The target was an iron-only hydrogenase system regulator from Clostridia, or possibly one domain of it. The site centred on one of its β-strands and the loops at either end.

Target sequence: MEHLTIMGLRLDHRKDIAPKVQEVLTRYGDRILCRMGLPDPAKEDGIITLYMNTSVQETEEFSRELTAIDGVSVSHMRI

The starting design, a 73-residue minibinder: GKEYVTSADLKVFKDDTEKDKEAKRELAKALAFNLVELAVKLAGKSKKDSEIKGVVLKEEDGFISVTIDFEIN

The two are predicted to dock like this:
Amino acid sequence: MEHLTIMGLRLDHRKDIAPKVQEVLTRYGDRILCRMGLPDPAKEDGIITLYMNTSVQETEEFSRELTAIDGVSVSHMRI
Amino acid sequence: GKEYVTSADLKVFKDDTEKDKEAKRELAKALAFNLVELAVKLAGKSKKDSEIKGVVLKEEDGFISVTIDFEIN
């Protein structure tokens, strides 16, 4: 069963990880309905916000792939 | 000042009409500009402390995307 999932990513910009994150996002592109990128200058990191149409399993797999990248943290919620 | 980027990407569905796509272009622009304002506030600054340096709208990979380059002084 697919749900609307809201996902927030924090990317440590000091670790040149944006290309690795983008590769993962590209592979899940058919599940992404909306993607927003926002810098957080005070914390020297970037934020990606996603609205996705995913099953519970797809959300967990996507989250694992992202958190495997050093410097990425992920939070998500099903709505 | 330091330079930053915001973006907003909206999925284009195969059944989207030209009216749908135009609405998405307008929405993506509005979202991206709103995100500039948010980033400025997160930096502890006000709107007068920022400057838009570039706005790019593109349609590729199934998305309508707006990217905004800006500076916070």

None of these binders was made or assayed, so every structure and outcome here is a computed prediction.

The binder's first strand paired with the target strand through backbone hydrogen bonds, from binder Ser7, Asp9 and Lys11 to target Gly37, Arg35 and Leu33, respectively. Its first helix laid Leu35, Leu38, Ala39, Leu42 and Ala43 against the target between Met36 and Pro41. Both chains had a Leu38, so watch which one is meant. Each round mutated the best binder so far, which I'll call the reference.

Round 1 set Lys11→Arg and Leu35→Val against the starting design, and predicted binding was weaker. Binder Lys11 had rested against target Leu33, while binder Leu35 had reached from the helix to target Met36 and Leu38. The variant could not be placed reliably on the target, so its contacts were unknown. The shorter valine may have left a gap, but either mutation could have been responsible.

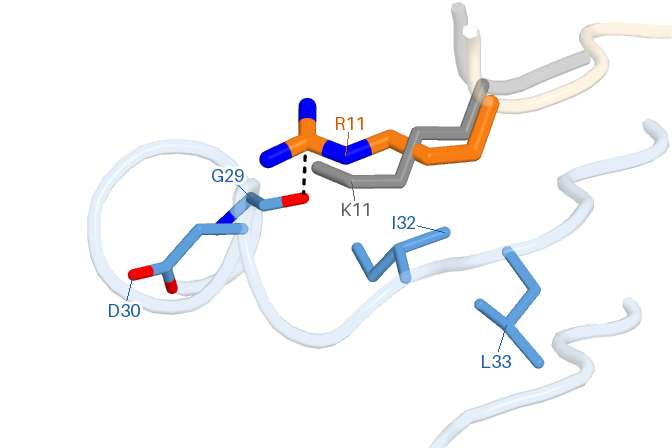
Lys11→Arg beside target Asp30, Ile32 and Leu33, with the old side chain gray, the new one orange and the target's residues blue. Throughout, dashed lines are the polar contacts of just the one model drawn; the discussion ignores those that don't recur across predictions.

In round 2, Tyr4→Met with Thr6→Gln was predicted to be very unfavorable for binding. Both sat in the binder's first strand, where Tyr4 had lain against target Pro39 and Pro41 and Thr6 had grazed target Gly37 and Pro39. No dependable bound arrangement emerged. Aromatic rings stack well on prolines, which made the lost tyrosine a plausible cause, though the glutamine may also have contributed.

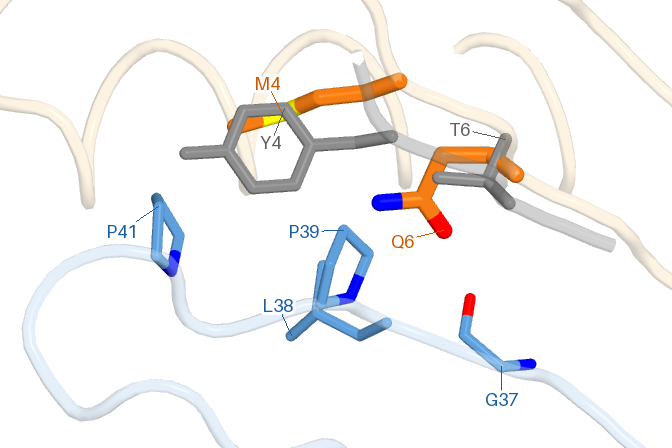
Tyr4→Met and Thr6→Gln with target Gly37, Leu38, Pro39 and Pro41.

Round 3 brought Leu38→Val and Leu42→Ile, which in the model appeared to leave the binder no better or worse at binding. On the binder's helix, Val38 still met target Leu38, and Ile42 kept the contact with target Asp40 while adding Pro41. Binder Lys2 also gained a salt bridge to target Glu44. The helix seemed to tolerate these aliphatic swaps, but the extra contacts brought no clear benefit, and the reference stayed.

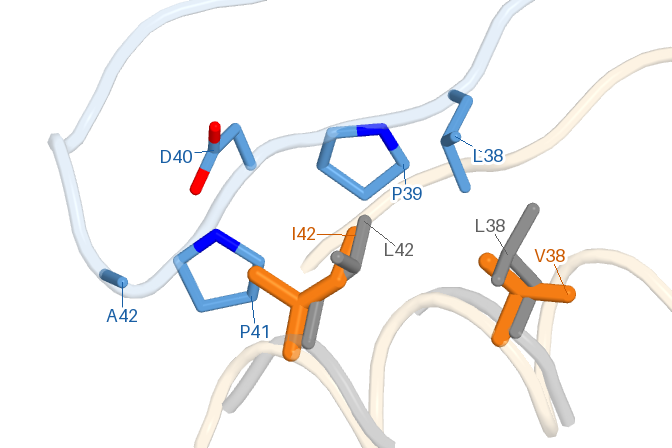
Leu38→Val and Leu42→Ile with target Leu38, Asp40 and Pro41.

Under round 4's Leu42→His and Ala43→Gln, computed affinity went down sharply. Binder Leu42 had leaned on target Asp40, and binder Ala43 on target Pro41. The variant had no trustworthy placement from which to read new contacts. My inference is that two polar side chains, one much larger than the alanine it replaced, fitted poorly against this proline-rich stretch.

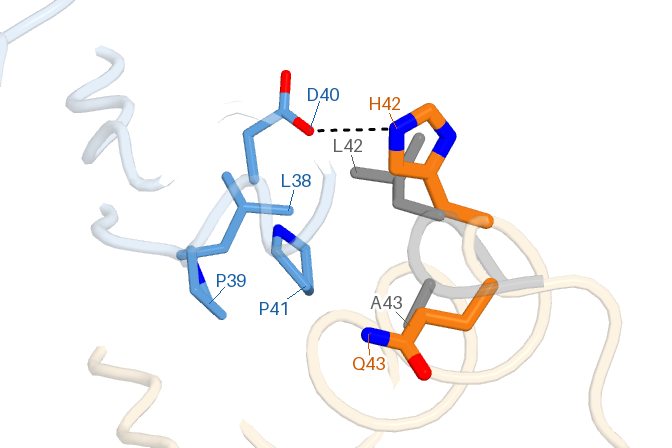
Leu42→His and Ala43→Gln with target Pro39, Asp40 and Pro41.

When the binder carried Lys29→Leu and Ala30→Glu in round 5, its predicted affinity rose. Neither helix position made a lasting contact with the target before or after, so the contacts did not explain the gain. The pair made the binder more negative and may have affected its helix, but any link to binding is a guess. Both mutations went into the new reference.

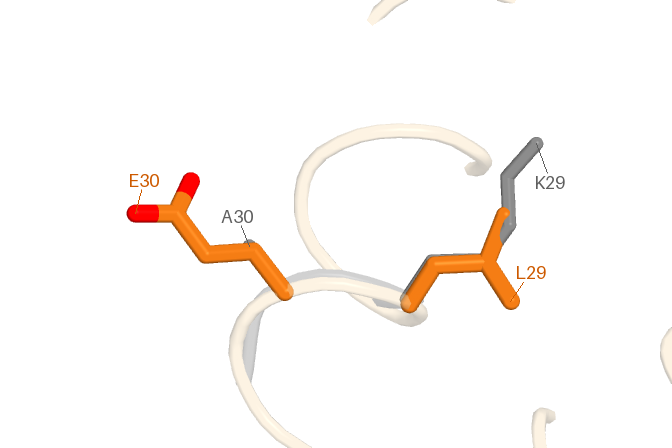
Lys29→Leu and Ala30→Glu, with no target residue near enough to draw.

Round 6's variant, Ser7→Tyr with Leu38→Ile, was expected to bind about as tightly as the reference. Binder Ser7 had used both its backbone and its hydroxyl to hydrogen-bond to the backbone of target Gly37. Tyrosine kept the backbone pairing and traded the side-chain bond for packing along target Arg35, Met36 and Gly37, perhaps an even exchange. Binder Ile38 still touched target Leu38. Neither mutation was kept.

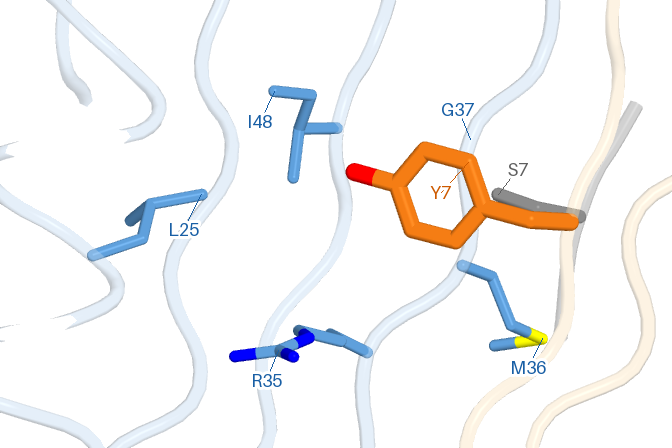
Ser7→Tyr with target Arg35, Met36 and Gly37.

Round 7 compared Val5→Ala and Glu26→Val with the reference, and modelled binding was roughly equivalent. Binder position 5, in the first strand, only brushed target Gly37 and Pro39 as either valine or alanine. Position 26, in the helix, had no consistent target contact in either form. That fitted with the lack of effect, and the reference was unchanged.

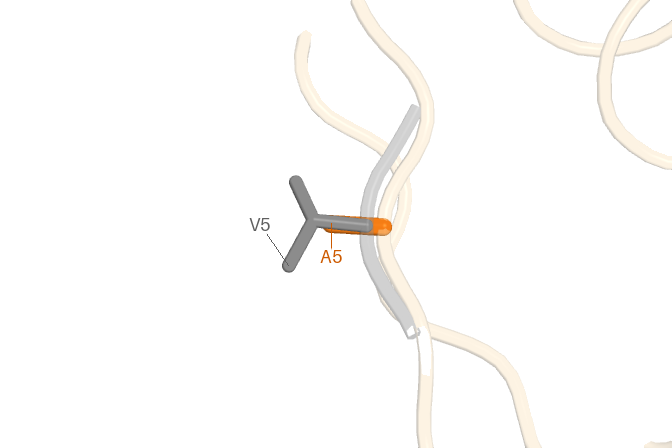
Val5→Ala, with no target residue within drawing range.

In round 8, Lys11→Ile with Leu38→Phe was computed to be unfavorable for binding. Binder Ile11 still paired with and touched target Leu33, but could not make the hydrogen bond that the reference's lysine donated to the backbone of target Asp30. Binder Phe38 stayed on target Leu38.

Other contacts moved too. Binder Thr6 switched from target Pro39 to Leu38, and binder Leu31 reached target Met36. Binder Ser7 lost its side-chain bond to target Gly37, and binder Asp9 stopped packing against target Arg35. This suggested a shift along the paired strands, which could not be assigned to one mutation.

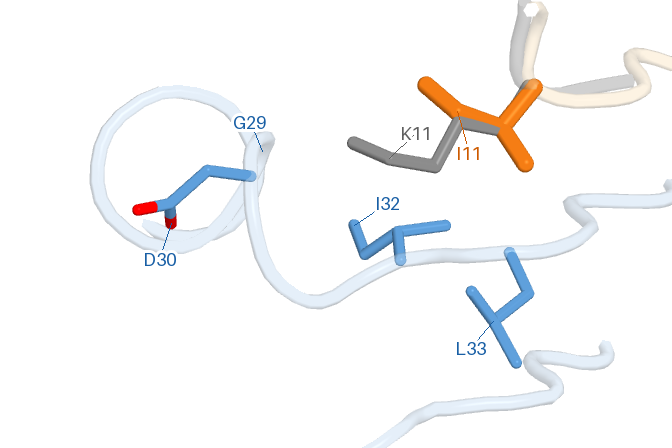
Lys11→Ile with target Asp30, Ile32 and Leu33.

Round 9 combined Leu38→Phe with Ala39→Thr, and in the model this appeared to leave the binder worse at binding. Binder Phe38 again met target Leu38, while Thr39 touched target Pro41 as well as the alanine's partner, Pro39. Binder Leu42 also reached Pro41, and binder Lys11 moved its side-chain hydrogen bond from target Asp30 to Gly29.

As in round 8, binder Thr6 slid from target Pro39 to Leu38, and the binder's Ser7 hydroxyl let go of target Gly37. The shared phenylalanine was therefore a reasonable suspect, perhaps too bulky for the space, though it was never tried alone.

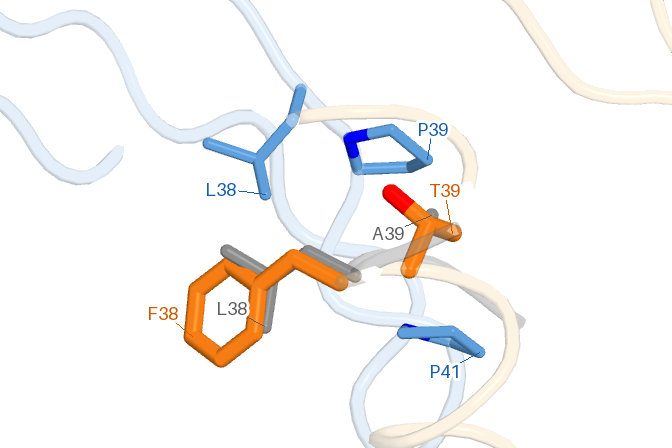
Leu38→Phe and Ala39→Thr with target Leu38, Pro39 and Pro41.

Under Ser7→Thr and Phe70→Tyr in round 10, predicted affinity went down. Binder Thr7 preserved the serine's hydrogen bonds to target Gly37. In the binder's third strand, Phe70 had sat against target Pro39, which Tyr70 hardly reached. Binder Thr6 also lost target Pro39, and binder Leu35 lost target Leu38. Either the added methyl or the added hydroxyl may have loosened this nonpolar cluster.

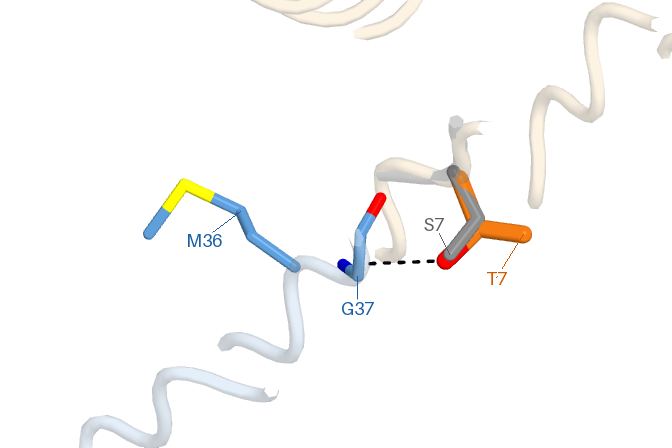
Ser7→Thr with target Met36 and Gly37.

With the binder carrying Asp9→Leu alone in round 11, its computed affinity rose. Binder Asp9 had formed a salt bridge with target Arg35. Leucine gave that up but kept the backbone pairing and the packing against the arginine. A likely reading is that leucine suited the aliphatic stem of Arg35 and fitted a β-strand better than aspartate, while the salt bridge had been worth little, as exposed ones often are. This variant became the reference.

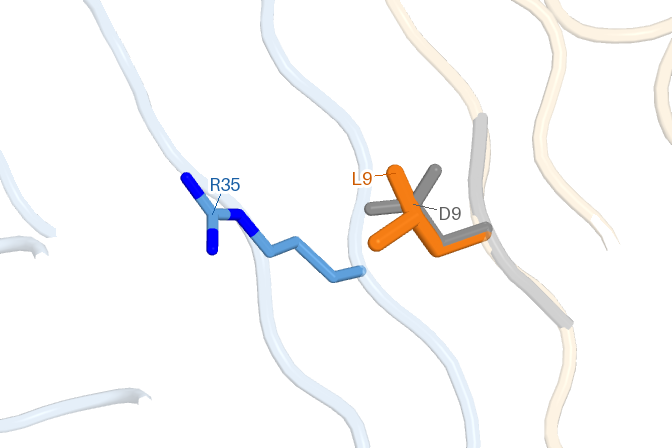
Asp9→Leu with target Arg35.

Round 12's Tyr4→Glu variant was expected to bind far more weakly than the reference. Binder Glu4 formed a salt bridge with target Arg14 and still touched Pro39, but it lost Pro41. The side-chain bond from binder Ser7 to target Gly37 went too. The new charge pair apparently could not replace a ring lying across both prolines.

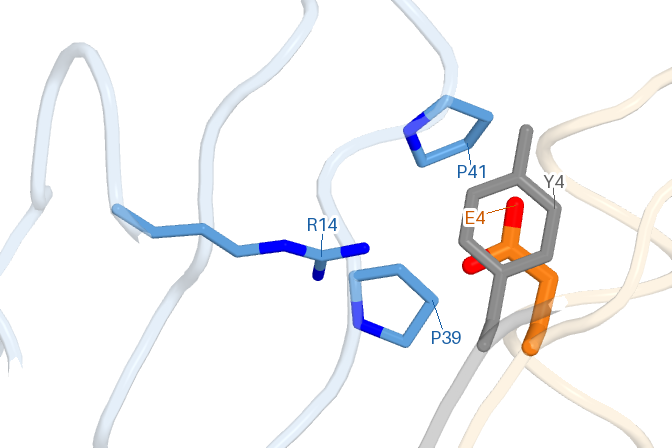
Tyr4→Glu with target Arg14, Pro39 and Pro41.

Round 13 put Tyr4→Phe and Leu10→Phe up against the reference, and predicted binding came out weaker. Binder Phe4 still covered target Pro39 and Pro41, binder Phe10 met target Cys34 as the leucine had, and binder Leu31 gained a contact with target Met36. These contacts did not account for the decline. Crowding at position 10 and the missing hydroxyl at position 4 were both possible causes.

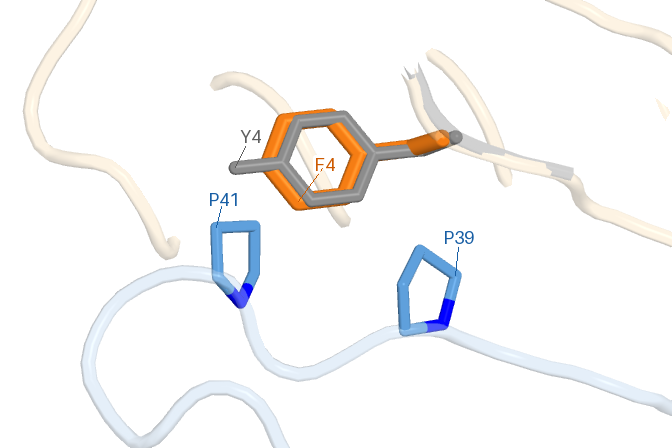
Tyr4→Phe with target Pro39 and Pro41.

In round 14, Leu38→Arg was modelled as unfavorable for binding. Binder Arg38 still lay against target Leu38, and binder Leu42 picked up target Asp40. Arginine's stem can imitate some of leucine's packing, but holding its charged tip beside a nonpolar patch probably carried a cost. Like phenylalanine, it was also larger than the residues tolerated here.

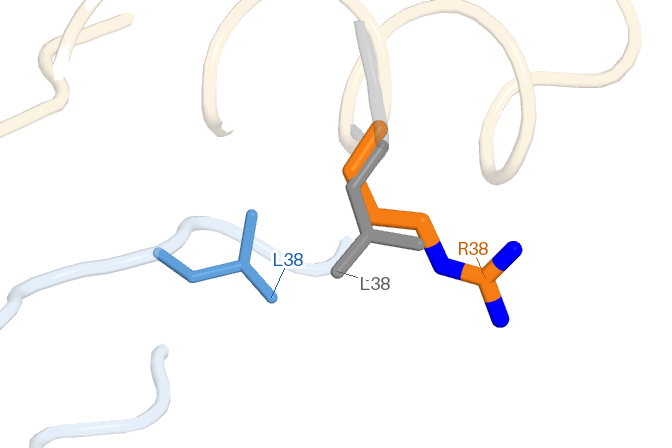
The binder's Leu38→Arg with the target's Leu38.

Under round 15's Thr6→Leu, predicted affinity dropped steeply. In the reference, binder Thr6 rested on target Pro39. Leucine contacted target Leu38 instead, and binder Ser7 lost its side-chain bond to target Gly37. This was the rearrangement seen in rounds 8 and 9, now from a single mutation, suggesting that the larger side chain had unseated this end of the strand.

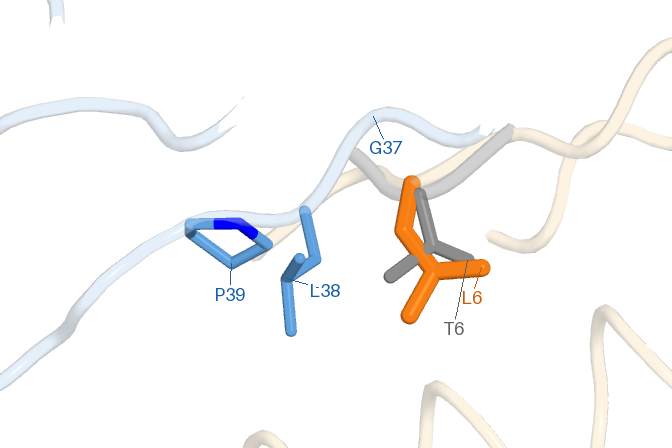
Thr6→Leu with target Gly37, Leu38 and Pro39.

When the binder carried Ala8→Ser in round 16, its modelled affinity held about steady. Although it sat midway along the pairing strand, binder Ala8 only skimmed target Arg35 and Met36, and serine skimmed just Arg35. One small side chain seemed to serve about as well as the other, and the alanine stayed.

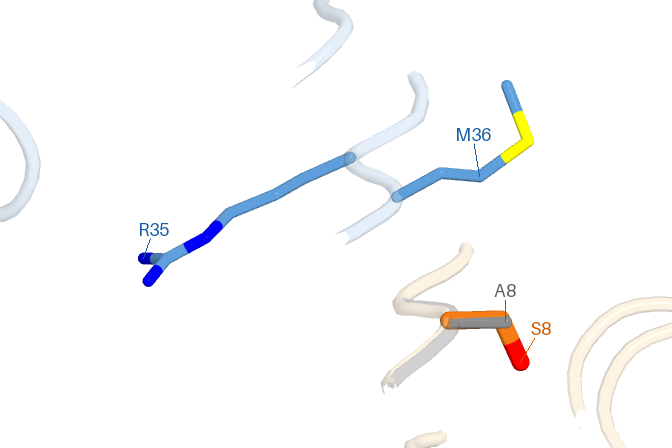
Ala8→Ser with target Arg35 and Met36.

In round 17, the Tyr4→Trp variant was expected to bind roughly as tightly as the reference. Binder Trp4 spanned target Pro39 and Pro41 just as tyrosine had. This supported the idea that the prolines suited an aromatic face, with no evident reward for a larger one. Tyrosine was retained.

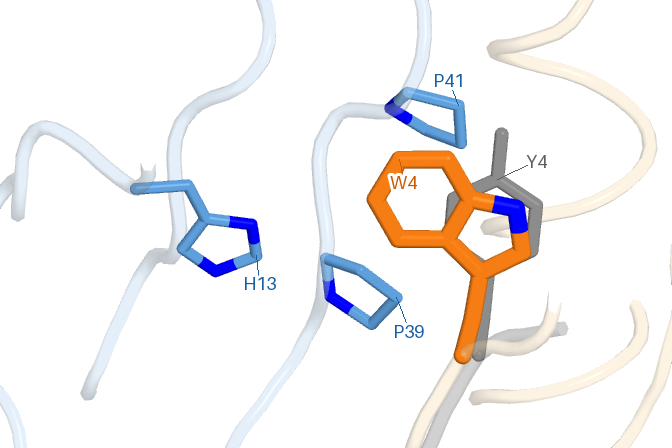
Tyr4→Trp with target His13, Pro39 and Pro41.

Round 18 weighed Val5→Leu and Lys41→Ala against the reference, and computed binding was stronger. Binder Leu5, like valine, made only glancing contact with target Gly37 and Pro39, and helix position 41 had no persistent target contact either way. The contacts offered no explanation. Alanine favors helices and leucine might have improved the binder's own packing, but neither was tried alone. Both were carried forward.

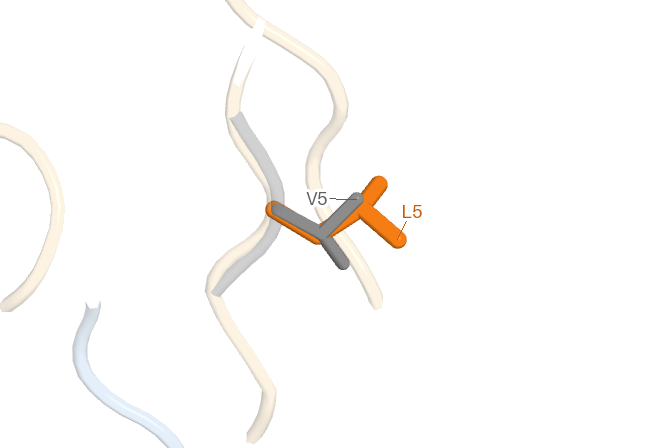
Val5→Leu, with no target residue close enough to show.

In round 19, Lys11→Phe was predicted to be strongly unfavorable for binding. In this reference, binder Lys11 lay along target Asp30, Ile32 and Leu33. Phenylalanine kept the packing and backbone pairing with Leu33 but lost the other contacts. A rigid ring presumably could not follow that surface as lysine did, and it offered no positive charge near target Asp30.

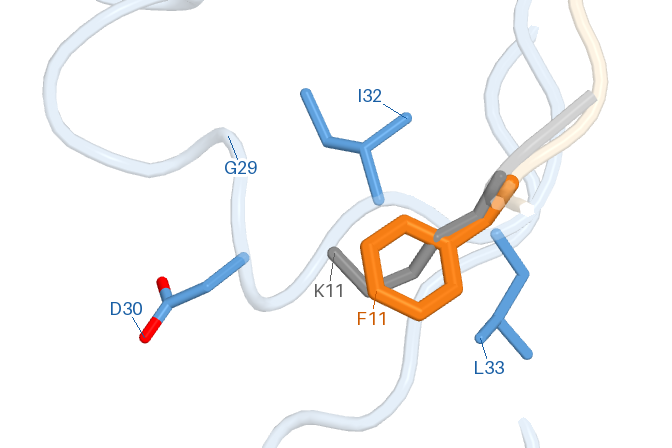
Lys11→Phe with target Gly29, Asp30, Ile32 and Leu33.

The best design overall was the one from round 18, carrying Val5→Leu, Asp9→Leu, Lys29→Leu, Ala30→Glu and Lys41→Ala. It was predicted to bind far better than the starting design, and its interface was modelled with confidence.

Final sequence: GKEYLTSALLKVFKDDTEKDKEAKRELALELAFNLVELAVALAGKSKKDSEIKGVVLKEEDGFISVTIDFEIN

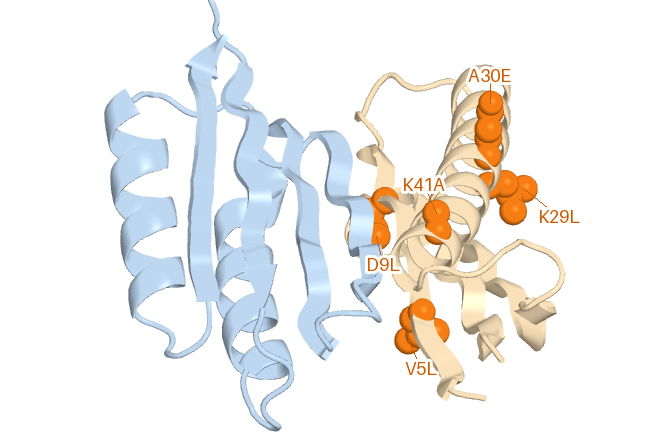
The final complex, with the target pale blue, the binder pale orange and the side chains that differ from the start as orange spheres.

For this target, the predictions favored a binder strand that paired through positions 7, 9 and 11 with target Gly37, Arg35 and Leu33. At one end they favored an aromatic ring at binder position 4, tyrosine or tryptophan, across target Pro39 and Pro41, with threonine preferred to leucine at position 6. Serine served at position 7, although its side-chain bond appeared dispensable when tyrosine supplied packing instead. Leucine beat aspartate at position 9, and lysine fared best at position 11. Binder Leu10, Phe13 and Phe63 covered target Cys34, Leu33 and Ile32, respectively, while binder Lys2 formed a salt bridge with target Glu44.

On the binder's helix, the predictions favored modest aliphatic side chains: Leu35, Leu38 and Leu42 around target Leu38, and Ala39 and Ala43 against the target's prolines. They argued against glutamate at binder position 4, leucine at 6, phenylalanine at 11 and arginine at 38. Less certainly, since the mutations came in pairs, they also argued against phenylalanine at 38 and polar residues at 42 and 43. Added salt bridges were no guarantee of better predicted binding, and two of the three gains came from positions with little or no target contact, so the predictions also favored exploring outside the interface while keeping the strand pairing and nonpolar packing intact.